Mutations in a minibinder against a surface-adhesin E family protein

The target was a surface-adhesin E family protein from Methylopumilus.

Target sequence: MKKLLLITILLGLSVQSYADWTLVDKDNNNQYFVDLSAIKKEGKTIKVPAYINHNKMTKDAPYLSEGLMMEFDCKHNQLRIVFIAPYKKHDLEGEPDDSMRIDDAKWMKSGNKGLGAMFNKACKV

Starting binder sequence: MKAVRYFRGFINRIFNYLESQTDPEDAERLKKAKEEFKKMLKKEENGETGVTIENLQAFLQEIQQLA

The predicted pose of the binder on its target:
Amino acid sequence: MKKLLLITILLGLSVQSYADWTLVDKDNNNQYFVDLSAIKKEGKTIKVPAYINHNKMTKDAPYLSEGLMMEFDCKHNQLRIVFIAPYKKHDLEGEPDDSMRIDDAKWMKSGNKGLGAMFNKACKV
Amino acid sequence: MKAVRYFRGFINRIFNYLESQTDPEDAERLKKAKEEFKKMLKKEENGETGVTIENLQAFLQEIQQLA
């Protein structure tokens, strides 16, 4: 079943950005998604759109979802976050409250949970 | 500025991920980084200027290299 990213649309039959979100992990409070249809090769790495849903807002996380741009080095088993944007609604609905590009982000080791599950799915390990 | 509050949960997510990947000798570096983050939050609560998007960006660059 094809997943559609629903965006507030004022244009009638608009050209929408179709995302094919794949759930790759969940824990008690979070669900982790990647868009495997939008992988972009960038030399030796890939960039992969992703997001995380949160079941509820907390004092430390006053948002219900966060959009991410992930970068994966599949050969060296490393990942990093290069962009984030928090949203007050689930599933990246509405406008982000803010956003941050993380220039020169350092690499973290891949793993099996959360962000690591995104890596495993996108790199097909 | 409210940038720290919006990204607080994200920074904690990075700390949790790094802790799950870190050898014991790196755990002290992560503990110190978490203490520094708590100081940033306390400065914001006290109304001090200087907590900006640029400061958070630099901090996020630094803590990712701890793994």
């Amino acid at each position: 079943m094809k997943k559609l990213l629903l965006i507030t649309i004022l244009l009638g039959l608009s050209v929408q950005s179709y995302a094919d979100w794949t759930l790759v992990d969940k824990d008690n409070n979070n669900q982790y998604f990647v868009d495997l249809s939008a992988i972009k090769k960038e030399g030796k790495t890939i960039k992969v759109p992703a997001y995380i849903n949160h079941n509820k807002m907390t004092k430390d996380a006053p948002y219900l979802s966060e959009g991410l741009m992930m970068e994966f080095d599949c050969k060296h088993n490393q990942l990093r976050i290069v962009f984030i944007a928090p949203y007050k609604k689930h599933d990246l609905e509405g406008e982000p409250d803010d956003s941050m590009r993380i220039d020169d982000a350092k690499w973290m080791k891949s793993g099996n949970k959360g962000l690591g599950a995104m890596f495993n799915k996108a790199c097909k390990v | 500025m409210k940038a720290v509050r919006y990204f607080r949960g994200f920074i904690n997510r990075i700390f949790n991920y790094l802790e799950s990947q870190t050898d014991p000798e790196d755990a002290e570096r992560l503990k110190k980084a978490k203490e520094e983050f708590k100081k940033m939050l306390k400065k914001e609560e006290n109304g001090e200027t200087g907590v900006t998007i640029e400061n958070l960006q630099a901090f996020l660059q630094e803590i990712q290299q701890l793994a």

All structures were computed rather than measured, as was every verdict on whether a mutation strengthened, weakened or maintained binding.

The first candidate, R13I/Q61N, was predicted to bind more avidly than its parent, the starting binder, and became the new parent. In the binder's first helix, R13 had lain against target I52, hydrogen-bonded to H54 and formed a salt bridge with E66. I13 gave up these polar bonds and rested against target I52, E66 and L115, suggesting that a compact hydrophobic side chain suited the site. In the third helix, Q61 had bonded to the backbone of target D103, whereas N61 touched K106. The binder also shifted on the target, so neither mutation could be credited alone.

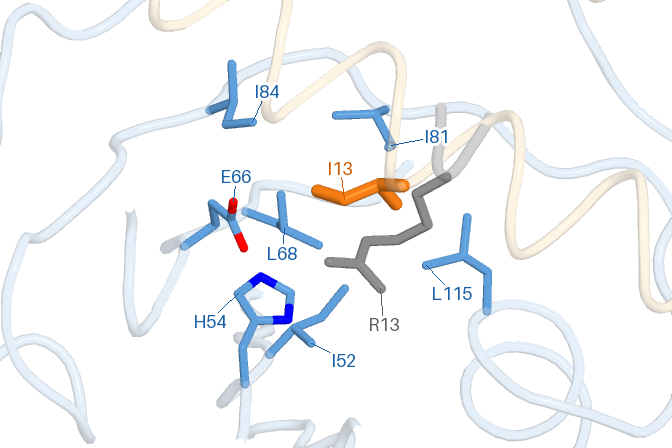
R13I near target I52, H54, E66 and L115, with the old side chain in gray, the new one in orange and target residues in blue. Throughout, dashed lines are the polar contacts of just the one model drawn; the text follows the consensus of the predictions, so the two can differ.

With K2Q/I14E, binding would probably be severely compromised, and the parent was kept. Binder K2 had only grazed target D98, while I14, in the first helix, had rested on target M108. The candidate could not be placed reliably on the target, leaving its contacts unknown. Putting a carboxylate against a hydrophobic methionine was the likelier cause, although K2Q was not tested separately.

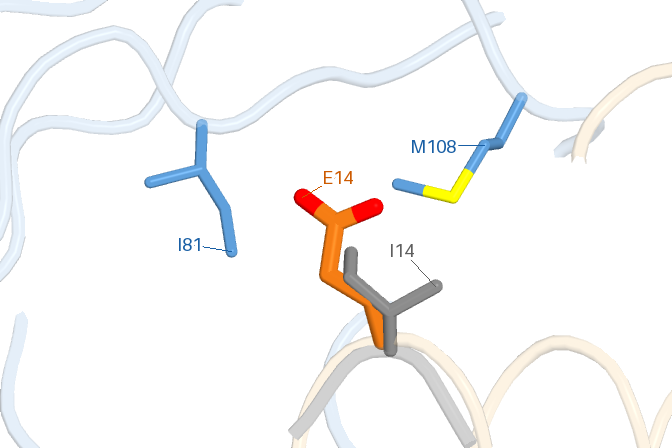
I14E near target I81 and M108.

The Y6L/R8K candidate was judged better than the parent in predicted binding and replaced it. Binder Y6 had contacted target D98 and M100 and hydrogen-bonded to the backbone of S99. L6 lacked that bond but nestled among target I84, P86, D98, S99 and M100, so the branched aliphatic side chain appeared to fit this partly hydrophobic patch better. Binder K8 touched target D60 as R8 had. The new contacts pointed to Y6L, without isolating its effect.

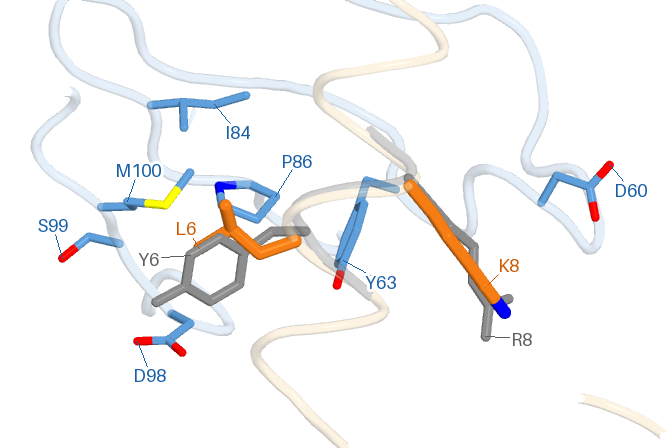
Y6L/R8K near target D60, I84, P86, D98, S99 and M100.

L6K/Q21A amounted to a large predicted loss for binding and was discarded. Binder K6 formed a salt bridge with target D98 but abandoned the leucine's contacts with I84, P86, S99 and M100. Binder Q21 had only skimmed the target loop from S110 to K113, and A21 was similarly peripheral, near K109. The binder shifted, and its I14 left target M108. An exposed charge pair was probably poor compensation for the lost hydrophobic packing.

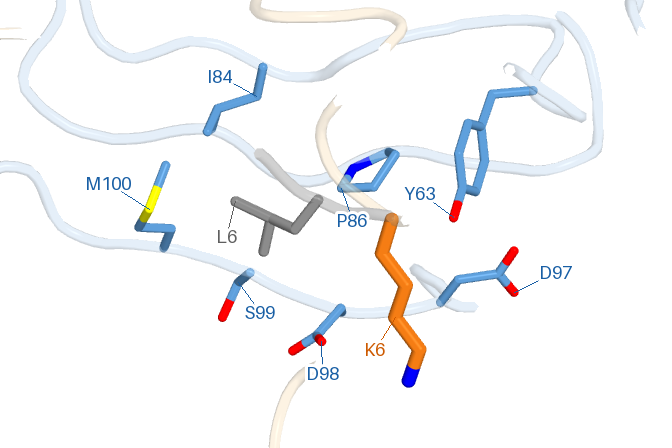
L6K near target I84, P86, D98, S99 and M100.

N16L/Q64R left the binder much weaker in the prediction, and the parent stood. In the first helix, L16 made firmer contact with target N30 than N16 had. In the third, Q64 had lain against target K106 and M108, but R64 retained only K106. Binder L6 also lost target I84, and binder I13 exchanged I52 and L115 for I81. A long, positive side chain beside a target lysine may have unsettled the interface, though N16L could have contributed.

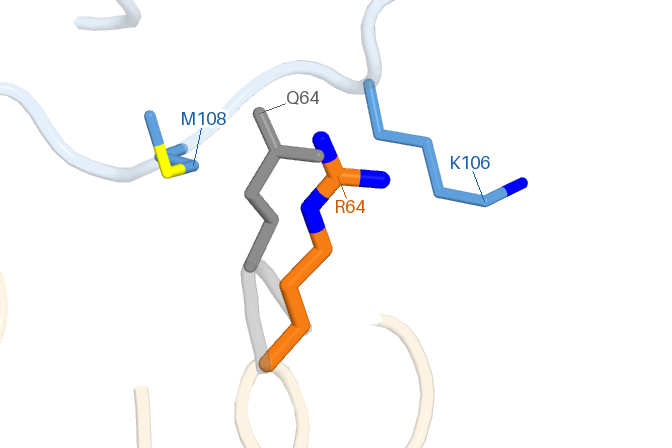
Q64R near target K106 and M108.

Predicted binding by F10A/I14V/N16K surpassed that of the parent, and all three mutations were carried forward. Binder F10 had pressed against target I81, I84 and I102, whereas A10 only brushed the last two. Binder V14 preserved the contact with target M108, and K16 formed a salt bridge with target D27. Elsewhere, binder I13 reached target I81 and binder Q64 bonded to the backbone of target K106. Smaller side chains may have let the first helix settle more comfortably, but their effect could not be separated from that of the new charge.

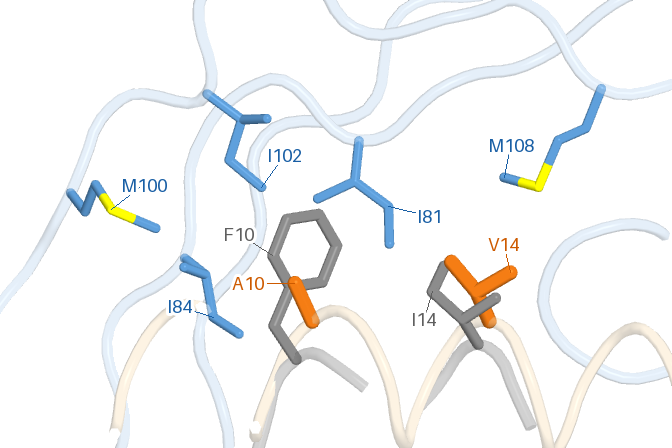
F10A/I14V near target I81, I84, I102 and M108.

The binder with A3G was expected to bind about as avidly as the parent, which was retained. Binder A3, near the start of the first helix, had scarcely reached target M100, and G3 had no consistent contact. The salt bridge between binder R5 and target D97 also disappeared, suggesting that neither interaction mattered much.

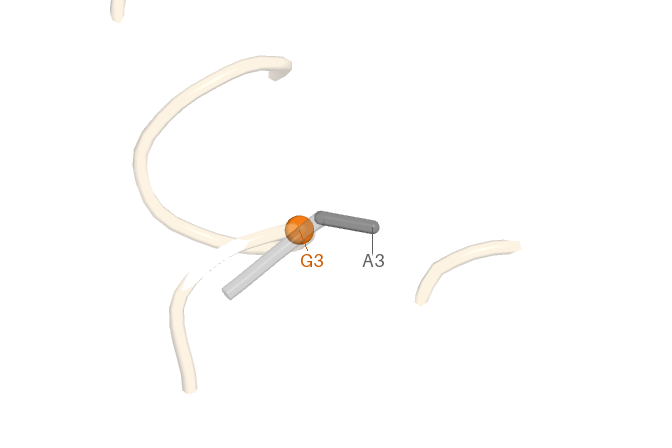
A3G, with no target residue near enough to be shown.

Introducing K2N/Q64R would probably impair binding severely, and the candidate was dropped. No dependable arrangement of the complex emerged. Binder K2 had made only a glancing contact with target D98, whereas Q64 had touched target K106 and M108 and bonded to the K106 backbone. Both candidates containing Q64R had now fared badly, implicating the arginine, although each carried another mutation.

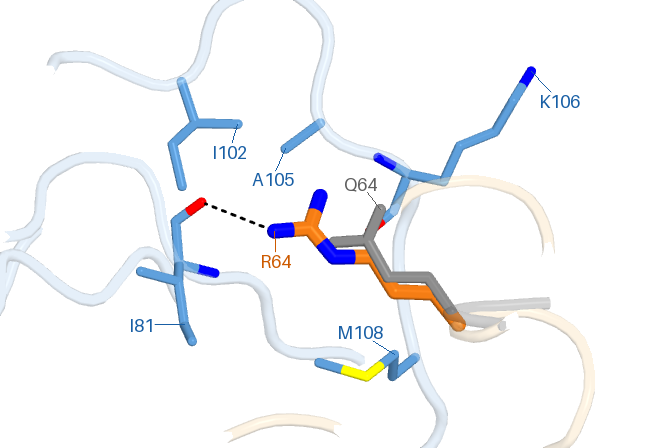
Q64R near target I81, I102, K106 and M108.

F7L/E19L/Q64A was rated far below the parent in predicted binding and was not adopted. Binder L7 contacted target M100 as F7 had, and neither residue at binder position 19 engaged the target consistently. Binder A64 kept target M108 but lost K106, whose backbone bonded to binder N61 instead. Binder L18 gained contact with M108 while A67 lost it. These modest exchanges did not explain so large a decline.

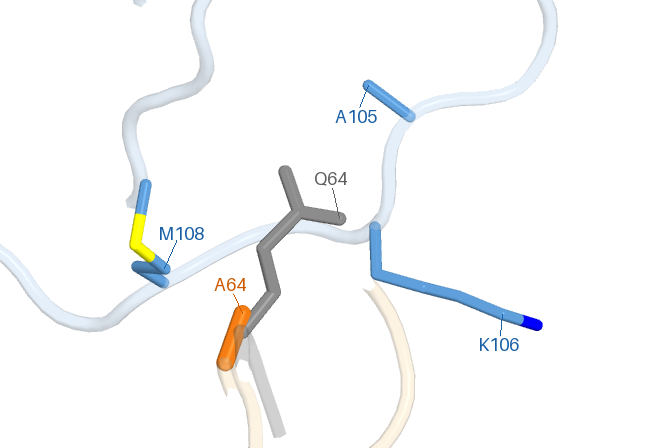
Q64A near target A105, K106 and M108.

V14Y/K16N was a substantial setback for modelled binding, so the parent remained. Binder V14 had touched target M108 alone, while Y14 also reached I81 and L115 and hydrogen-bonded to the I81 backbone. Reverting binder position 16 to asparagine removed the salt bridge with target D27. The tyrosine may have been too bulky despite its added contacts, or the lost charge pair may have mattered.

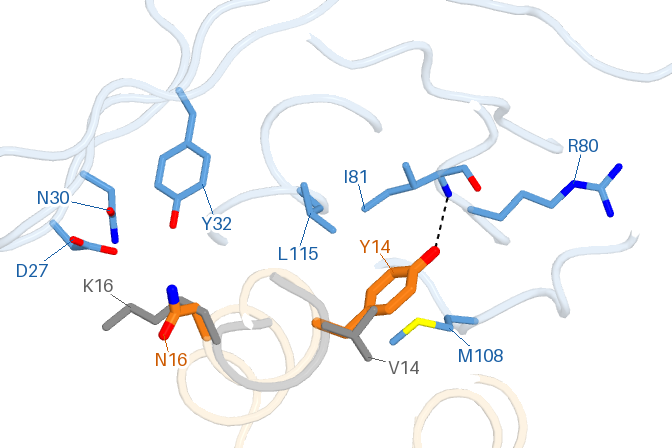
V14Y/K16N near target D27, N30, I81, M108 and L115.

G9A made the binder stronger in the prediction and was carried forward. Binder G9 had lightly touched target E66 and I84, and A9 lay just within reach of Y63, I84 and P86. Such faint contacts explained little, but alanine favors a helix more than glycine does and may have steadied this part of the binder. The gain came despite loss of the salt bridge between binder K16 and target D27, suggesting that this pair was dispensable.

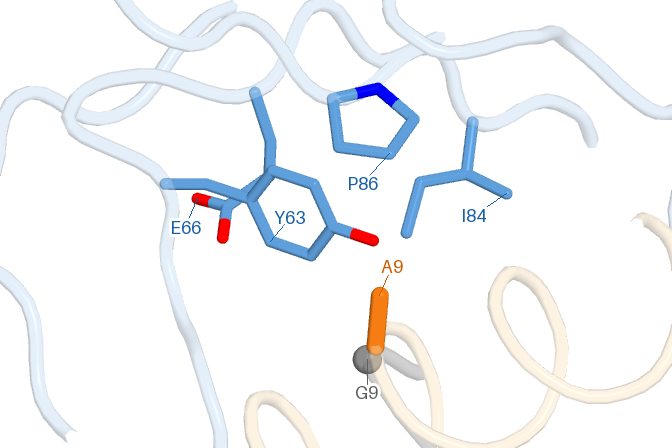
G9A near target Y63, E66, I84 and P86.

Computed binding by L6A/A10Y/S20K trailed far behind that of the parent, which was kept. Binder A6 stayed against target D98, S99 and M100 and added a backbone hydrogen bond to D98, but lost P86. Binder Y10 contacted target I81, I84 and I102, much as F10 once had. Binder K20 formed a salt bridge with target D27, replacing the contact of S20 with target K113. Elsewhere, binder Y17 lost target G116 and binder Q64 lost M108. Shrinking position 6 while enlarging position 10 may have seated the helix less well, but no single mutation could be blamed.

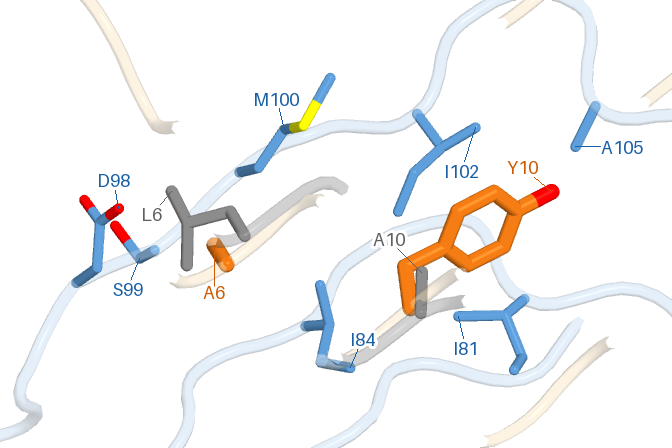
L6A/A10Y near target I81, I84, D98, M100 and I102.

The A3D/F7L candidate was expected to bind about as well as the parent and did not displace it. Binder D3 touched target M100 more firmly than A3 had, binder L7 preserved the contact of F7 with the same methionine, and binder L41 reached target D60. Position 7 apparently did not need an aromatic ring to cover M100.

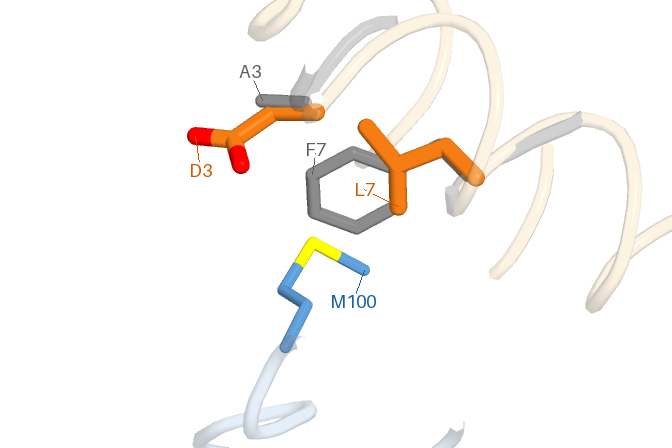
A3D/F7L near target M100.

A3D/Q64A would probably leave binding essentially untouched, and the parent was retained. Binder D3 again rested on target M100. Binder A64 kept target M108 while giving up K106, and binder N61 took over the hydrogen bond to the K106 backbone, which may have compensated. F7L and Q64A had now each been tolerated, casting suspicion on E19L in the earlier triple mutant, although the parent and accompanying mutations differed.

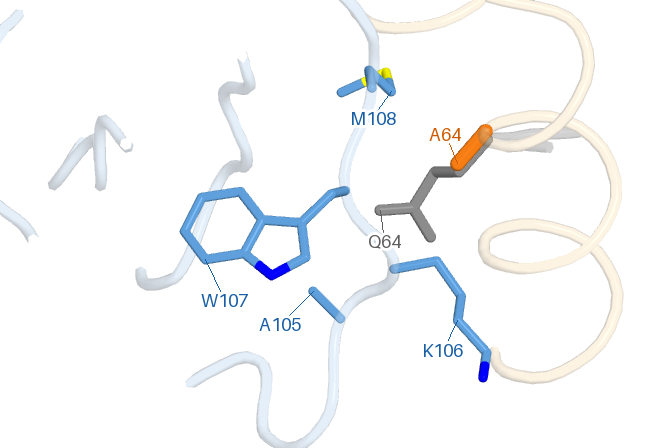
A3D/Q64A at binder position 64, near target A105, K106, W107 and M108.

Predicted binding of F7L/I11N was judged far worse than the parent's, and the candidate was set aside. Binder L7 still lay on target M100, and neither I11 nor N11 made lasting contact with the target, so the interface offered no explanation. Because F7L had been tolerated alongside A3D, I11N was the likelier cause. Replacing a hydrophobic residue with asparagine, which is poorly suited to helices, may have destabilized the binder's own fold.

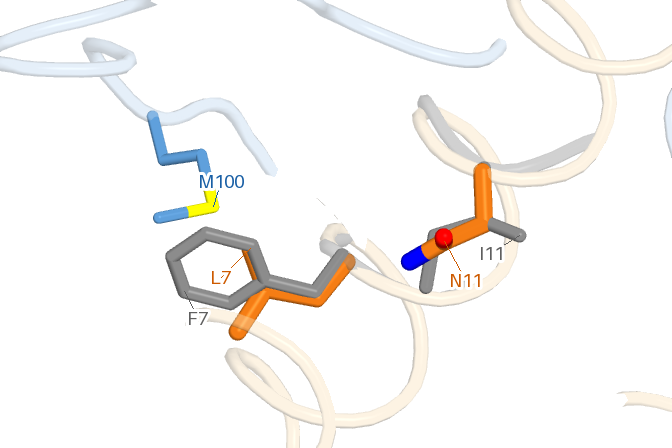
F7L/I11N near target M100.

L60Y made no appreciable difference to predicted binding and was not carried forward. In the binder's third helix, L60 had only grazed target I102, whereas Y60 lay firmly against it. The site evidently had room for an aromatic ring, but the added contact brought no clear benefit.

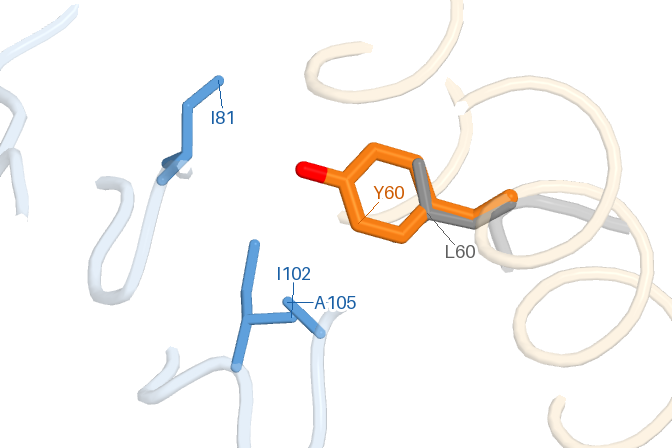
L60Y near target I81, I102 and A105.

L60Y/Q64A left the binder about equally good in the prediction, and the parent was again retained. Binder Y60 contacted target I102, binder A64 kept M108 but not K106, and binder N61 once more bonded to the K106 backbone. Binder A9 also settled against target Y63. Since L60Y alone had been neutral, the glutamine at position 64 appeared dispensable in this background.

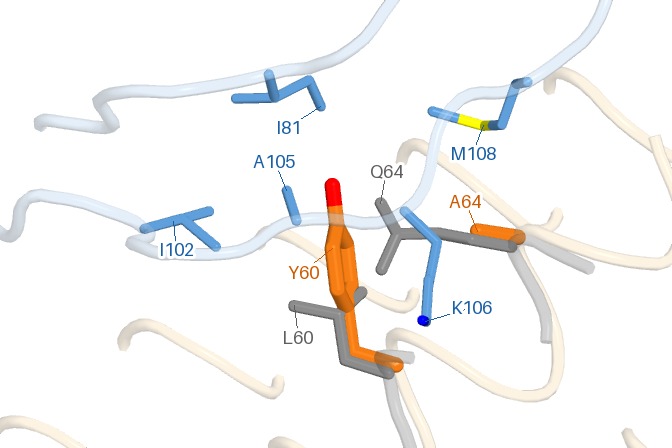
L60Y/Q64A near target I81, I102, K106 and M108.

The best design overall carried Y6L/R8K/G9A/F10A/R13I/I14V/N16K/Q61N. It was predicted to bind far better than the starting binder, and its interface was modelled with confidence.

Final binder sequence: MKAVRLFKAAINIVFKYLESQTDPEDAERLKKAKEEFKKMLKKEENGETGVTIENLQAFLNEIQQLA

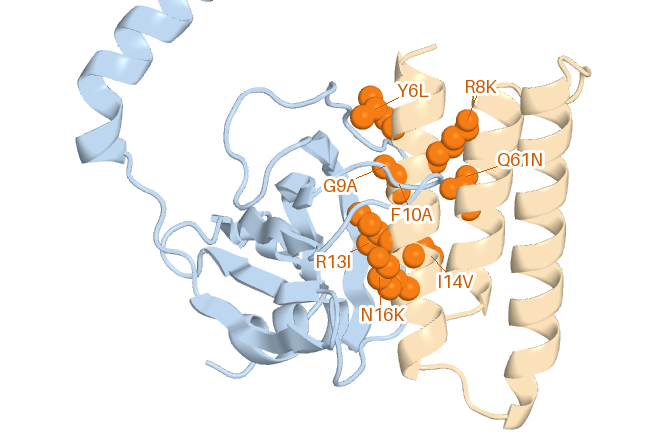
The final complex, with the target in pale blue, the binder in pale orange and side chains that differ from the start as orange spheres.

Overall, the predictions favored a first helix presenting mostly compact hydrophobic side chains to the target. Leucine suited binder position 6, against target P86 and the D98 to M100 loop, and either phenylalanine or leucine served at position 7, over target M100. Alanine was preferred to glycine at position 9. The favored combinations also placed alanine at position 10, isoleucine at 13, against target I52, E66, I81 and L115, and valine at 14, against target M108. Binder Y17 contacted target L79, M108, L115 and G116 and hydrogen-bonded to the backbones of K109 and G111, although it was never mutated and its importance remained untested. In the third helix, N61 with either glutamine or alanine at position 64 covered target K106 and M108, while binder positions 3 and 60 tolerated change.

The predictions disfavored candidates with lysine or alanine at binder position 6, tyrosine at 10, glutamate or tyrosine at 14, or arginine at 64, and those with I11N or E19L away from the interface. Each of these came with other mutations, so the individual penalties were inferred. New salt bridges and larger side chains did not reliably improve predicted binding, which appeared to depend more on a well-formed helix fitting closely against the target's hydrophobic residues.